Shaping a minibinder for a GCN5-like acetyltransferase

A tyrosine stands on a strand of the target, offering both an aromatic ring and a hydroxyl group to whatever binds there. The target is a GCN5-like N-acetyltransferase from Streptosporangiaceae, possibly a single domain of it, and the binder has 63 residues. All structures and outcomes here are computed, and none has been tested by experiment.

Target sequence: MPYGFGSALVACAAADEPVCGLAYTCPPVRLIDQYAELGRRGQRDLASALTELELLAVAEHTRRSGVGTRLLAAVEERVSRDGGRLLFAKIRADDRPVLGWYRRRGYRLAADREPVVIDVADAMISFDDGGDDYRLAVKSLDAARQVRRIVAPGGTYLTIMASSPVIPSRPSSAMSYRYGKR

Starting binder: MEDLTFKQIEIPYSEIEEALKQGDKRALISLIYSEVSKKFDSSSVKEVFLEAYKQLEKKNDVE

The two are predicted to dock like this:
């Protein structure tokens, strides 16, 4: 049932000073619920590996002070320490300043409907932005891996897998595939 | 220059489950706002959450 806890990370400008920023992360519940075929352990493993940044907000009067950057770095460090392998955010596709902001902080931006693939246990899990209004910004929290764009028949996808069998076509959202005999 | 302090609040899944399952971002933000306001000065929290709500509304009126 529970995939863990959502976590709010609150930034304060100094000891006992007012709040100036907030980030919220949690496992991507709707996505994980689509993978009941992994079983309960598999879903928990997915929730541990994959984290969504649902909210990152900084008070307007402190925007130019670097609070957002430092808050994002703190989120990444905490999620990595907890065993997360991939962190992603859904960003409105027309919000070019925010998209650029994430790119400059090492996030790879998925193209429209471009899938992201992660391996959990013996399966490959695929997801995308869910529609035309959003783009995914994704970052590997595994120091040994980078987010790579893979060319396959039918298009491209992003992944942090170290190596993979050739996938005959681009994975679709909510698809899983077990290694071995097909 | 300015030192930031980061404080973590764990929000039990049961508090936000419905909003997460429905994909209701506004409800999610409002629930987080409520939980954070219990532990921090509400006026500074409000300033931050005004920015969060702006992110939701930014492009909904283009149509």
């Amino acid at each position: 049932m529970p995939y863990g806890f959502g976590s709010a990370l609150v930034a304060c400008a100094a000891a006992d000073e007012p709040v100036c920023g907030l980030a919220y992360t949690c496992p991507p519940v709707r996505l994980i619920d689509q993978y009941a075929e992994l079983g309960r352990r598999g879903q928990r493993d997915l929730a541990s590996a994959l984290t969504e940044l649902e909210l990152l907000a900084v008070a307007e009067h402190t925007r130019r002070s670097g609070v957002g950057t430092r808050l994002l770095a703190a989120v990444e460090e905490r999620v990595s320490r907890d065993g997360g392998r991939l962190l992603f955010a859904k960003i409105r596709a027309d919000d070019r300043p925010v998209l650029g902001w994430y790119r400059r902080r090492g996030y790879r931006l998925a193209a429209d409907r471009e899938p992201v693939v992660i391996d959990v246990a013996d399966a490959m899990i695929s997801f995308d932005d869910g529609g035309d209004d959003y783009r995914l910004a994704v970052k590997s929290l595994d120091a040994a891996r980078q987010v790579r764009r893979i060319v396959a028949p039918g298009g491209t996808y992003l992944t942090i897998m170290a190596s993979s069998p050739v996938i005959p076509s681009r994975p679709s959202s909510a698809m899983s595939y077990r290694y071995g005999k097909r | 220059m300015e030192d930031l302090t980061f404080k973590q609040i764990e929000i039990p899944y049961s508090e936000i489950e419905e909003a997460l399952k429905q994909g209701d971002k506004r409800a999610l933000i409002s629930l987080i706002y409520s939980e954070v306001s219990k532990k921090f000065d509400s006026s500074s929290v409000k300033e931050v959450f005004l920015e969060a709500y702006k992110q939701l509304e930014k492009k909904n009126d283009v149509e």

That tyrosine is Tyr24. The binder begins with one strand paired along target residues Gly6 to Cys12 and three helices against the neighbouring surface. Each step makes substitutions in the baseline, the best binder so far.

Step 1 changes leucine 28 to valine, alanine 52 to lysine and lysine 59 to arginine. Is predicted binding stronger or weaker?

Result: Neither; about equal. In the third helix, Lys52 reaches target Ala57 and hydrogen-bonds to the backbone of Leu56, but binder Gln55 loses its own bond there. The shorter Val28 lets go of target Glu54, and Arg59 puts a positive charge beside target Arg92. Gains and losses may cancel.

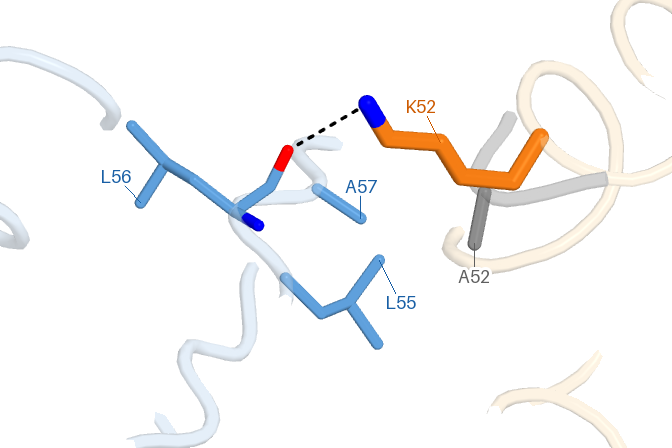
Alanine 52 to lysine near target Leu55, Leu56 and Ala57, with the old side chain gray, the new one orange and target residues blue. Dashes in these pictures mark polar contacts in a single prediction; only those that persist from model to model count as bonds in the text.

Step 2 changes glutamine 8 to glutamate, lysine 59 to serine and asparagine 60 to glycine. Would the modelled complex be more or less stable?

Result: About equally stable. On the strand, Glu8 keeps the hydrogen bond to target Ser7 and adds a salt bridge to Arg78, though the like charge of nearby Asp82 may offset it. Ser59 gives up target Arg92, and position 60 has no lasting partner before or after.

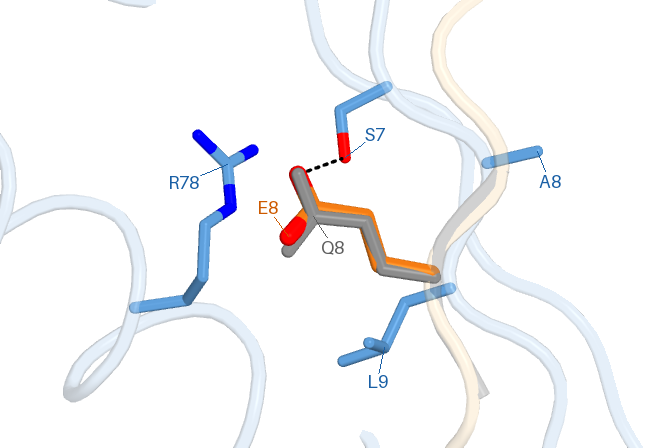
Glutamine 8 to glutamate beside target Ser7, Ala8, Leu9 and Arg78.

Step 3 changes isoleucine 9 to leucine and serine 44 to histidine. Is this variant predicted to bind better or worse?

Result: About the same. Position 9 pairs with target Ala8 through its backbone, which leucine does equally well. His44, in the third helix, still rests against target Pro18 and Val19 but loses serine's hydrogen bond to the Val19 backbone, suggesting that bond is dispensable.

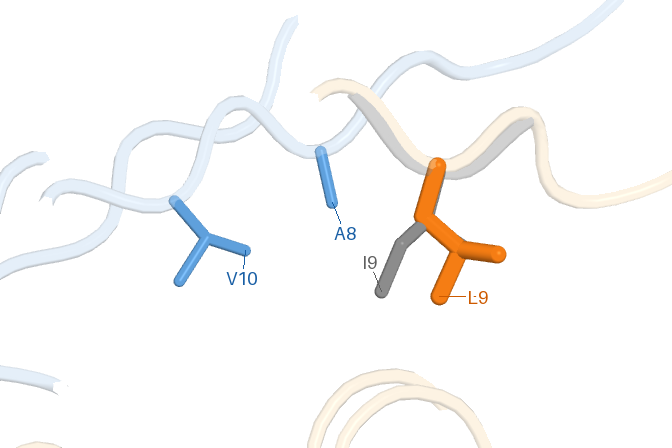
Isoleucine 9 to leucine beside target Ala8 and Val10.

Step 4 changes tyrosine 13 to methionine and lysine 25 to tyrosine. Is this a stronger predicted binder than the baseline?

Result: No, equivalent. In the first helix, Tyr13 leans on target Val29, whereas flexible Met13 settles among Tyr3, Gly4, Phe5, Cys26 and Pro27 and forms a backbone hydrogen bond with Gly4. In the second helix, Tyr25 only grazes target Glu54, losing lysine's salt bridge and hydrogen bond. One change may be paying for the other.

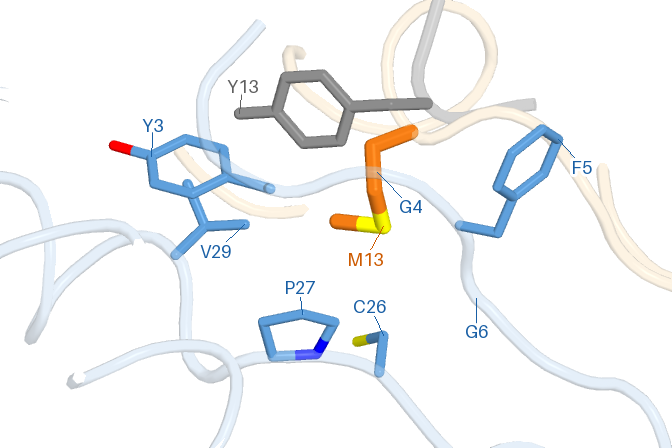
Tyrosine 13 to methionine among target Tyr3, Gly4, Phe5, Cys26, Pro27 and Val29.

Step 5 changes phenylalanine 6 to tryptophan and lysine 25 to arginine. Would one expect this variant to bind less well?

Result: No, comparable binding is expected. Trp6 occupies the same largely nonpolar patch as phenylalanine, formed by target Leu9, Ala11, Arg70, Leu71 and Ala74. Arg25 preserves both the salt bridge and the hydrogen bond to target Glu54. Each substitution keeps the chemistry of the original.

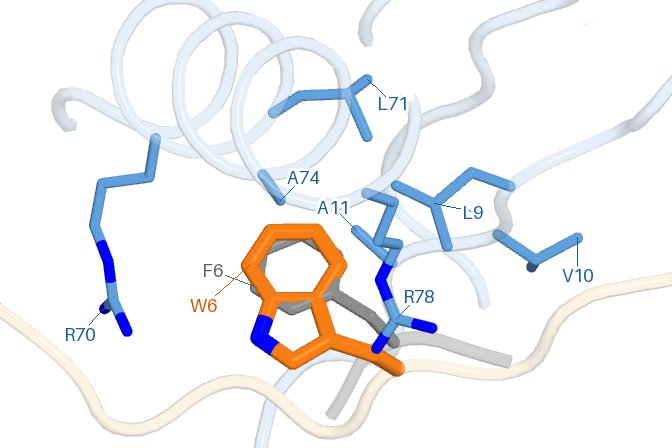
Phenylalanine 6 to tryptophan near target Leu9, Ala11, Arg70, Leu71 and Ala74.

Step 6 changes isoleucine 11 to phenylalanine, leucine 20 to phenylalanine and phenylalanine 40 to alanine. Which word fits the predicted binding, stronger or weaker?

Result: Weaker, by a large margin. Phe40, in a binder loop, covers target Val10, Cys12 and Val19, while alanine scarcely reaches Val19. Phe11 keeps its contacts with target Gly6 and Tyr24, but Phe20 loses Val29, and the second helix loosens its hold on Glu54. Uncovering the nonpolar patch is a plausible cause, though the two new rings may share the blame.

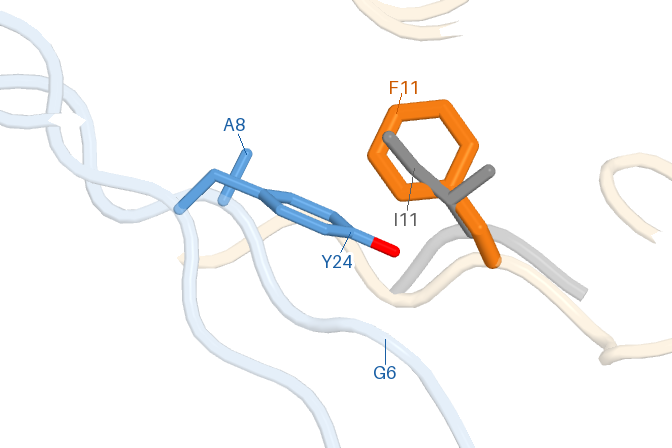
Isoleucine 11 to phenylalanine beside target Gly6, Ala8 and Tyr24.

Step 7 changes glutamate 2 to leucine, leucine 4 to glycine and leucine 28 to arginine. Does the computed complex become more or less stable?

Result: Less stable. In the opening loop, Leu2 keeps the backbone hydrogen bond to target Arg70, but Gly4 abandons leucine's contacts with Ala13, Val67 and Arg70. Arg28 forms a salt bridge with target Glu54 as binder Lys25 loses its own. Glycine's flexibility or competition between the positive charges could be responsible.

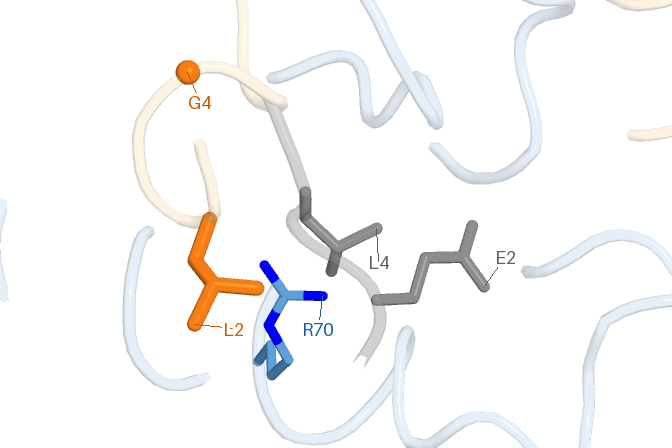
Leucine 4 to glycine and glutamate 2 to leucine near target Arg70, with the old binder laid onto the new pose.

Step 8 changes glycine 23 to aspartate and serine 44 to aspartate. Does predicted binding improve or drop?

Result: Neither. Asp23, in the loop after the first helix, turns a glancing contact with target Arg30 into a salt bridge. Asp44 bonds to target Val19 backbone to backbone but no longer nestles against it or Pro18. The new charge pair brings no net gain, perhaps because water competes for such partners.

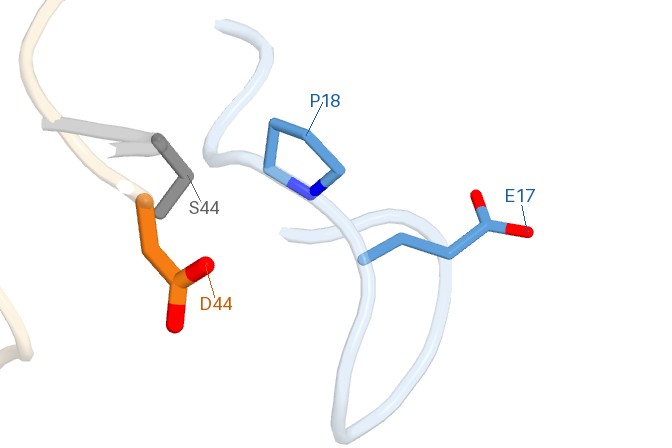
Serine 44 to aspartate near target Glu17 and Pro18, with the old binder laid onto the new pose.

Step 9 changes glutamine 8 to glutamate, tyrosine 13 to leucine and lysine 59 to serine. Does the prediction make this a stronger binder than the baseline?

Result: No, an equivalent one. Leu13 takes up much the same place as methionine, against target Tyr3, Gly4, Phe5 and Pro27, with the backbone bond to Gly4 but without Cys26. Glu8 again pairs with target Arg78, and Ser59 again releases Arg92. Filling the space around position 13 does not guarantee a gain.

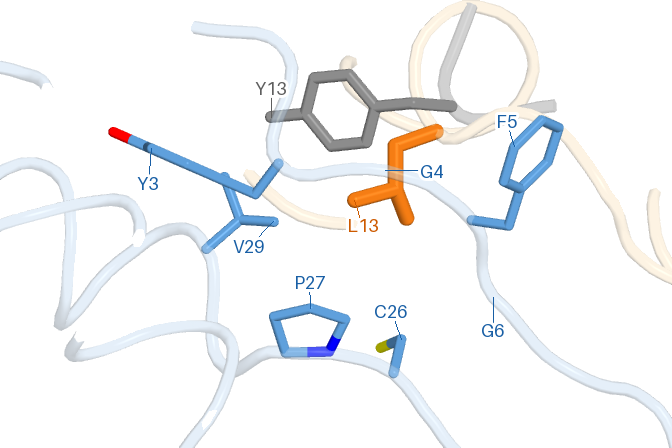
Tyrosine 13 to leucine among target Tyr3, Gly4, Phe5, Cys26, Pro27 and Val29.

Step 10 changes serine 44 to valine, valine 45 to isoleucine and phenylalanine 49 to tyrosine. Should one anticipate weaker binding?

Result: Yes, weaker binding is predicted. All three lie in the third helix. Val44 and Ile45 stay in touch with target Val19, but Tyr49 loses phenylalanine's contact with Leu22. A hydroxyl may suit that nonpolar spot poorly, although adjacent beta-branched residues could also strain the helix.

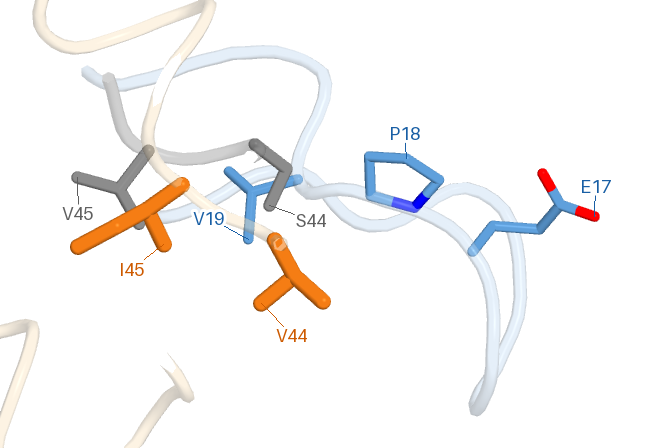
Serine 44 to valine and valine 45 to isoleucine beside target Glu17, Pro18 and Val19.

Step 11 changes leucine 4 to alanine, tyrosine 13 to aspartate and leucine 56 to methionine. Is the modelled binding stronger or weaker?

Result: About equal. Ala4 gives up leucine's nonpolar contacts but bonds to target Arg70 through its backbone. Asp13 loses target Val29, and position 56 has no settled partner either way. Leu4 and Tyr13 therefore seem replaceable, so the missing leucine contacts alone probably do not explain step 7.

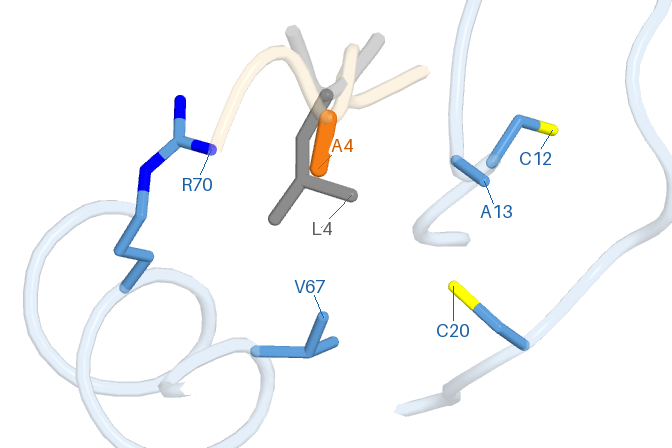
Leucine 4 to alanine near target Cys12, Ala13, Cys20, Val67 and Arg70.

Step 12 changes glutamate 2 to isoleucine and lysine 59 to serine. Would the predicted complex gain or lose stability?

Result: It stays about as stable. Ile2 adds a contact with target Ala13 and keeps the bond to Arg70, which needs only backbone. Ser59 just brushes target Arg92, and binder Lys58 loses its salt bridge to target Asp95. Both ends of the binder appear tolerant.

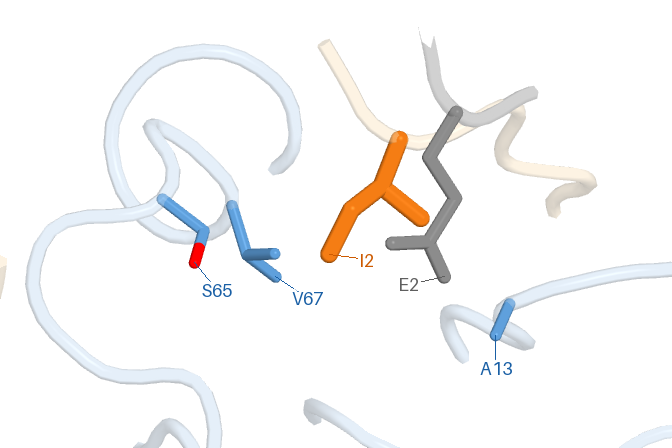
Glutamate 2 to isoleucine near target Ala13, Ser65 and Val67.

Step 13 changes tyrosine 13 to methionine and lysine 21 to arginine. Is this variant computed to bind better or worse?

Result: Better, and it becomes the baseline. Met13 again fits among target Tyr3, Gly4, Phe5, Cys26 and Pro27 and bonds to the Gly4 backbone. Arg21, further along the first helix, keeps lysine's contact with target Val29 and adds a salt bridge to Asp33. Step 4 also has Met13 and a bridge to Asp33, made by lysine, so the difference may lie in arginine's broader charged group or in keeping Lys25. Neither substitution can be credited alone.

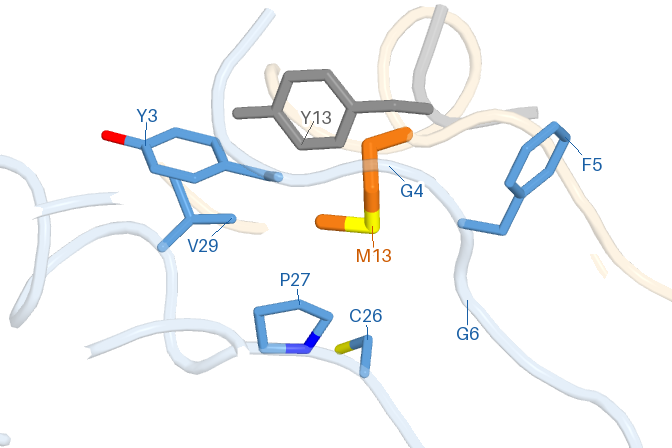
Tyrosine 13 to methionine beside target Tyr3, Gly4, Phe5, Cys26, Pro27 and Val29.

Step 14 changes lysine 7 to valine, isoleucine 16 to threonine and glutamate 57 to lysine. Is this a stronger predicted binder than the baseline carrying Met13 and Arg21?

Result: Yes, stronger, and it becomes the baseline. Thr16 replaces a nonpolar contact with a hydrogen bond to target Tyr24, while binder Leu28 comes to rest against that tyrosine. Val7 keeps the backbone pairing with target Val10, and valine's preference for strands may steady it. Position 57 has no consistent target contact as either residue. The gain belongs to the set.

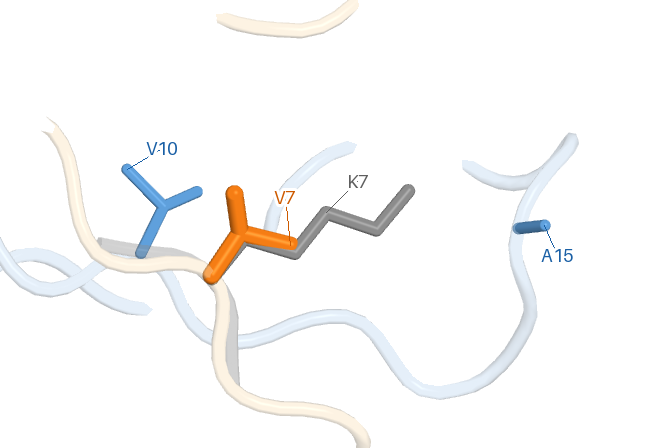
Lysine 7 to valine near target Val10 and Ala15.

Step 15 changes leucine 20 to isoleucine and leucine 28 to methionine. Is binding expected to fall below that of the baseline?

Result: No, it is expected to be comparable. Met28 keeps leucine's contacts with target Tyr24 and Glu54. Ile20 only skims target Cys26, Glu54 and their neighbours, and binder Lys25 loses its hydrogen bond to the Glu54 backbone. The contacts do not explain why this loosening costs so little, and the baseline stays.

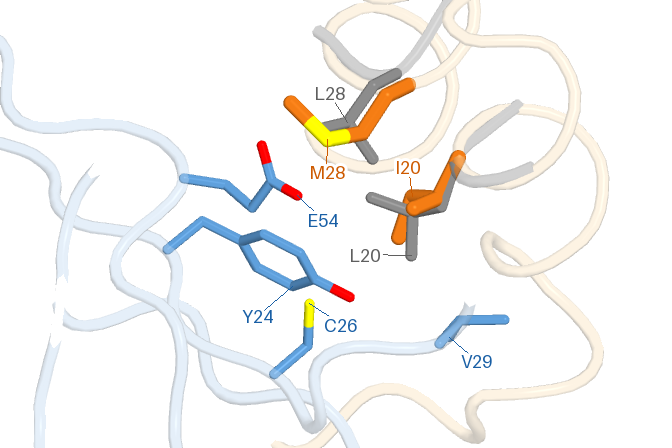
Leucine 20 to isoleucine and leucine 28 to methionine beside target Tyr24, Cys26, Val29 and Glu54.

The best design overall comes from step 14 and carries Val7, Met13, Thr16, Arg21 and Lys57. It is predicted to bind far better than the starting binder, with a confidently modelled interface.

Final binder: MEDLTFVQIEIPMSETEEALRQGDKRALISLIYSEVSKKFDSSSVKEVFLEAYKQLKKKNDVE

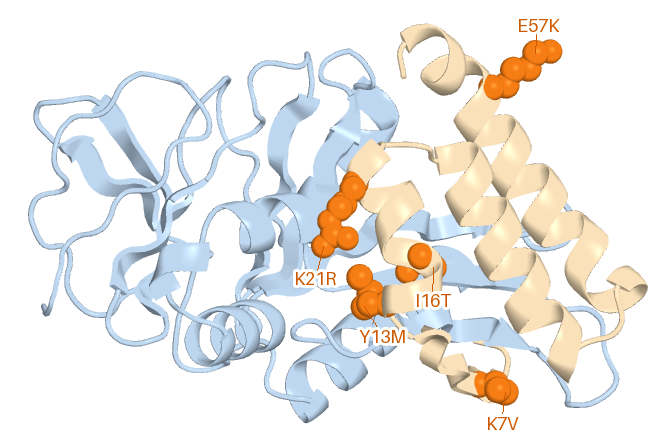
The final complex, with the target pale blue, the binder pale orange and side chains that differ from the start as orange spheres.

The predictions favor a binder whose strand pairs with target Gly6, Ala8, Val10 and Cys12, with an aromatic side chain at binder position 6 facing target Leu9 and Leu71. In the first helix, they favor Met13 by target Phe5 and Pro27 together with Arg21 by Asp33, and then a small hydrogen-bonding residue, Thr16, by Tyr24, accompanied by Val7 and Lys57. The best design also keeps a positive residue at position 25 for target Glu54, a nonpolar one at 28, Phe40 over target Val10, Cys12 and Val19, and Phe49 against target Leu22.

The predictions disfavor the combinations that shrink Phe40 while putting rings at 11 and 20, that pair glycine at 4 with arginine at 28, or that add a hydroxyl at 49 alongside Val44 and Ile45, though no single substitution is isolated as the cause. Variants with new salt bridges from binder position 8 or 23, or with changes near the binder's C-terminus at 59 and 60, show no predicted advantage.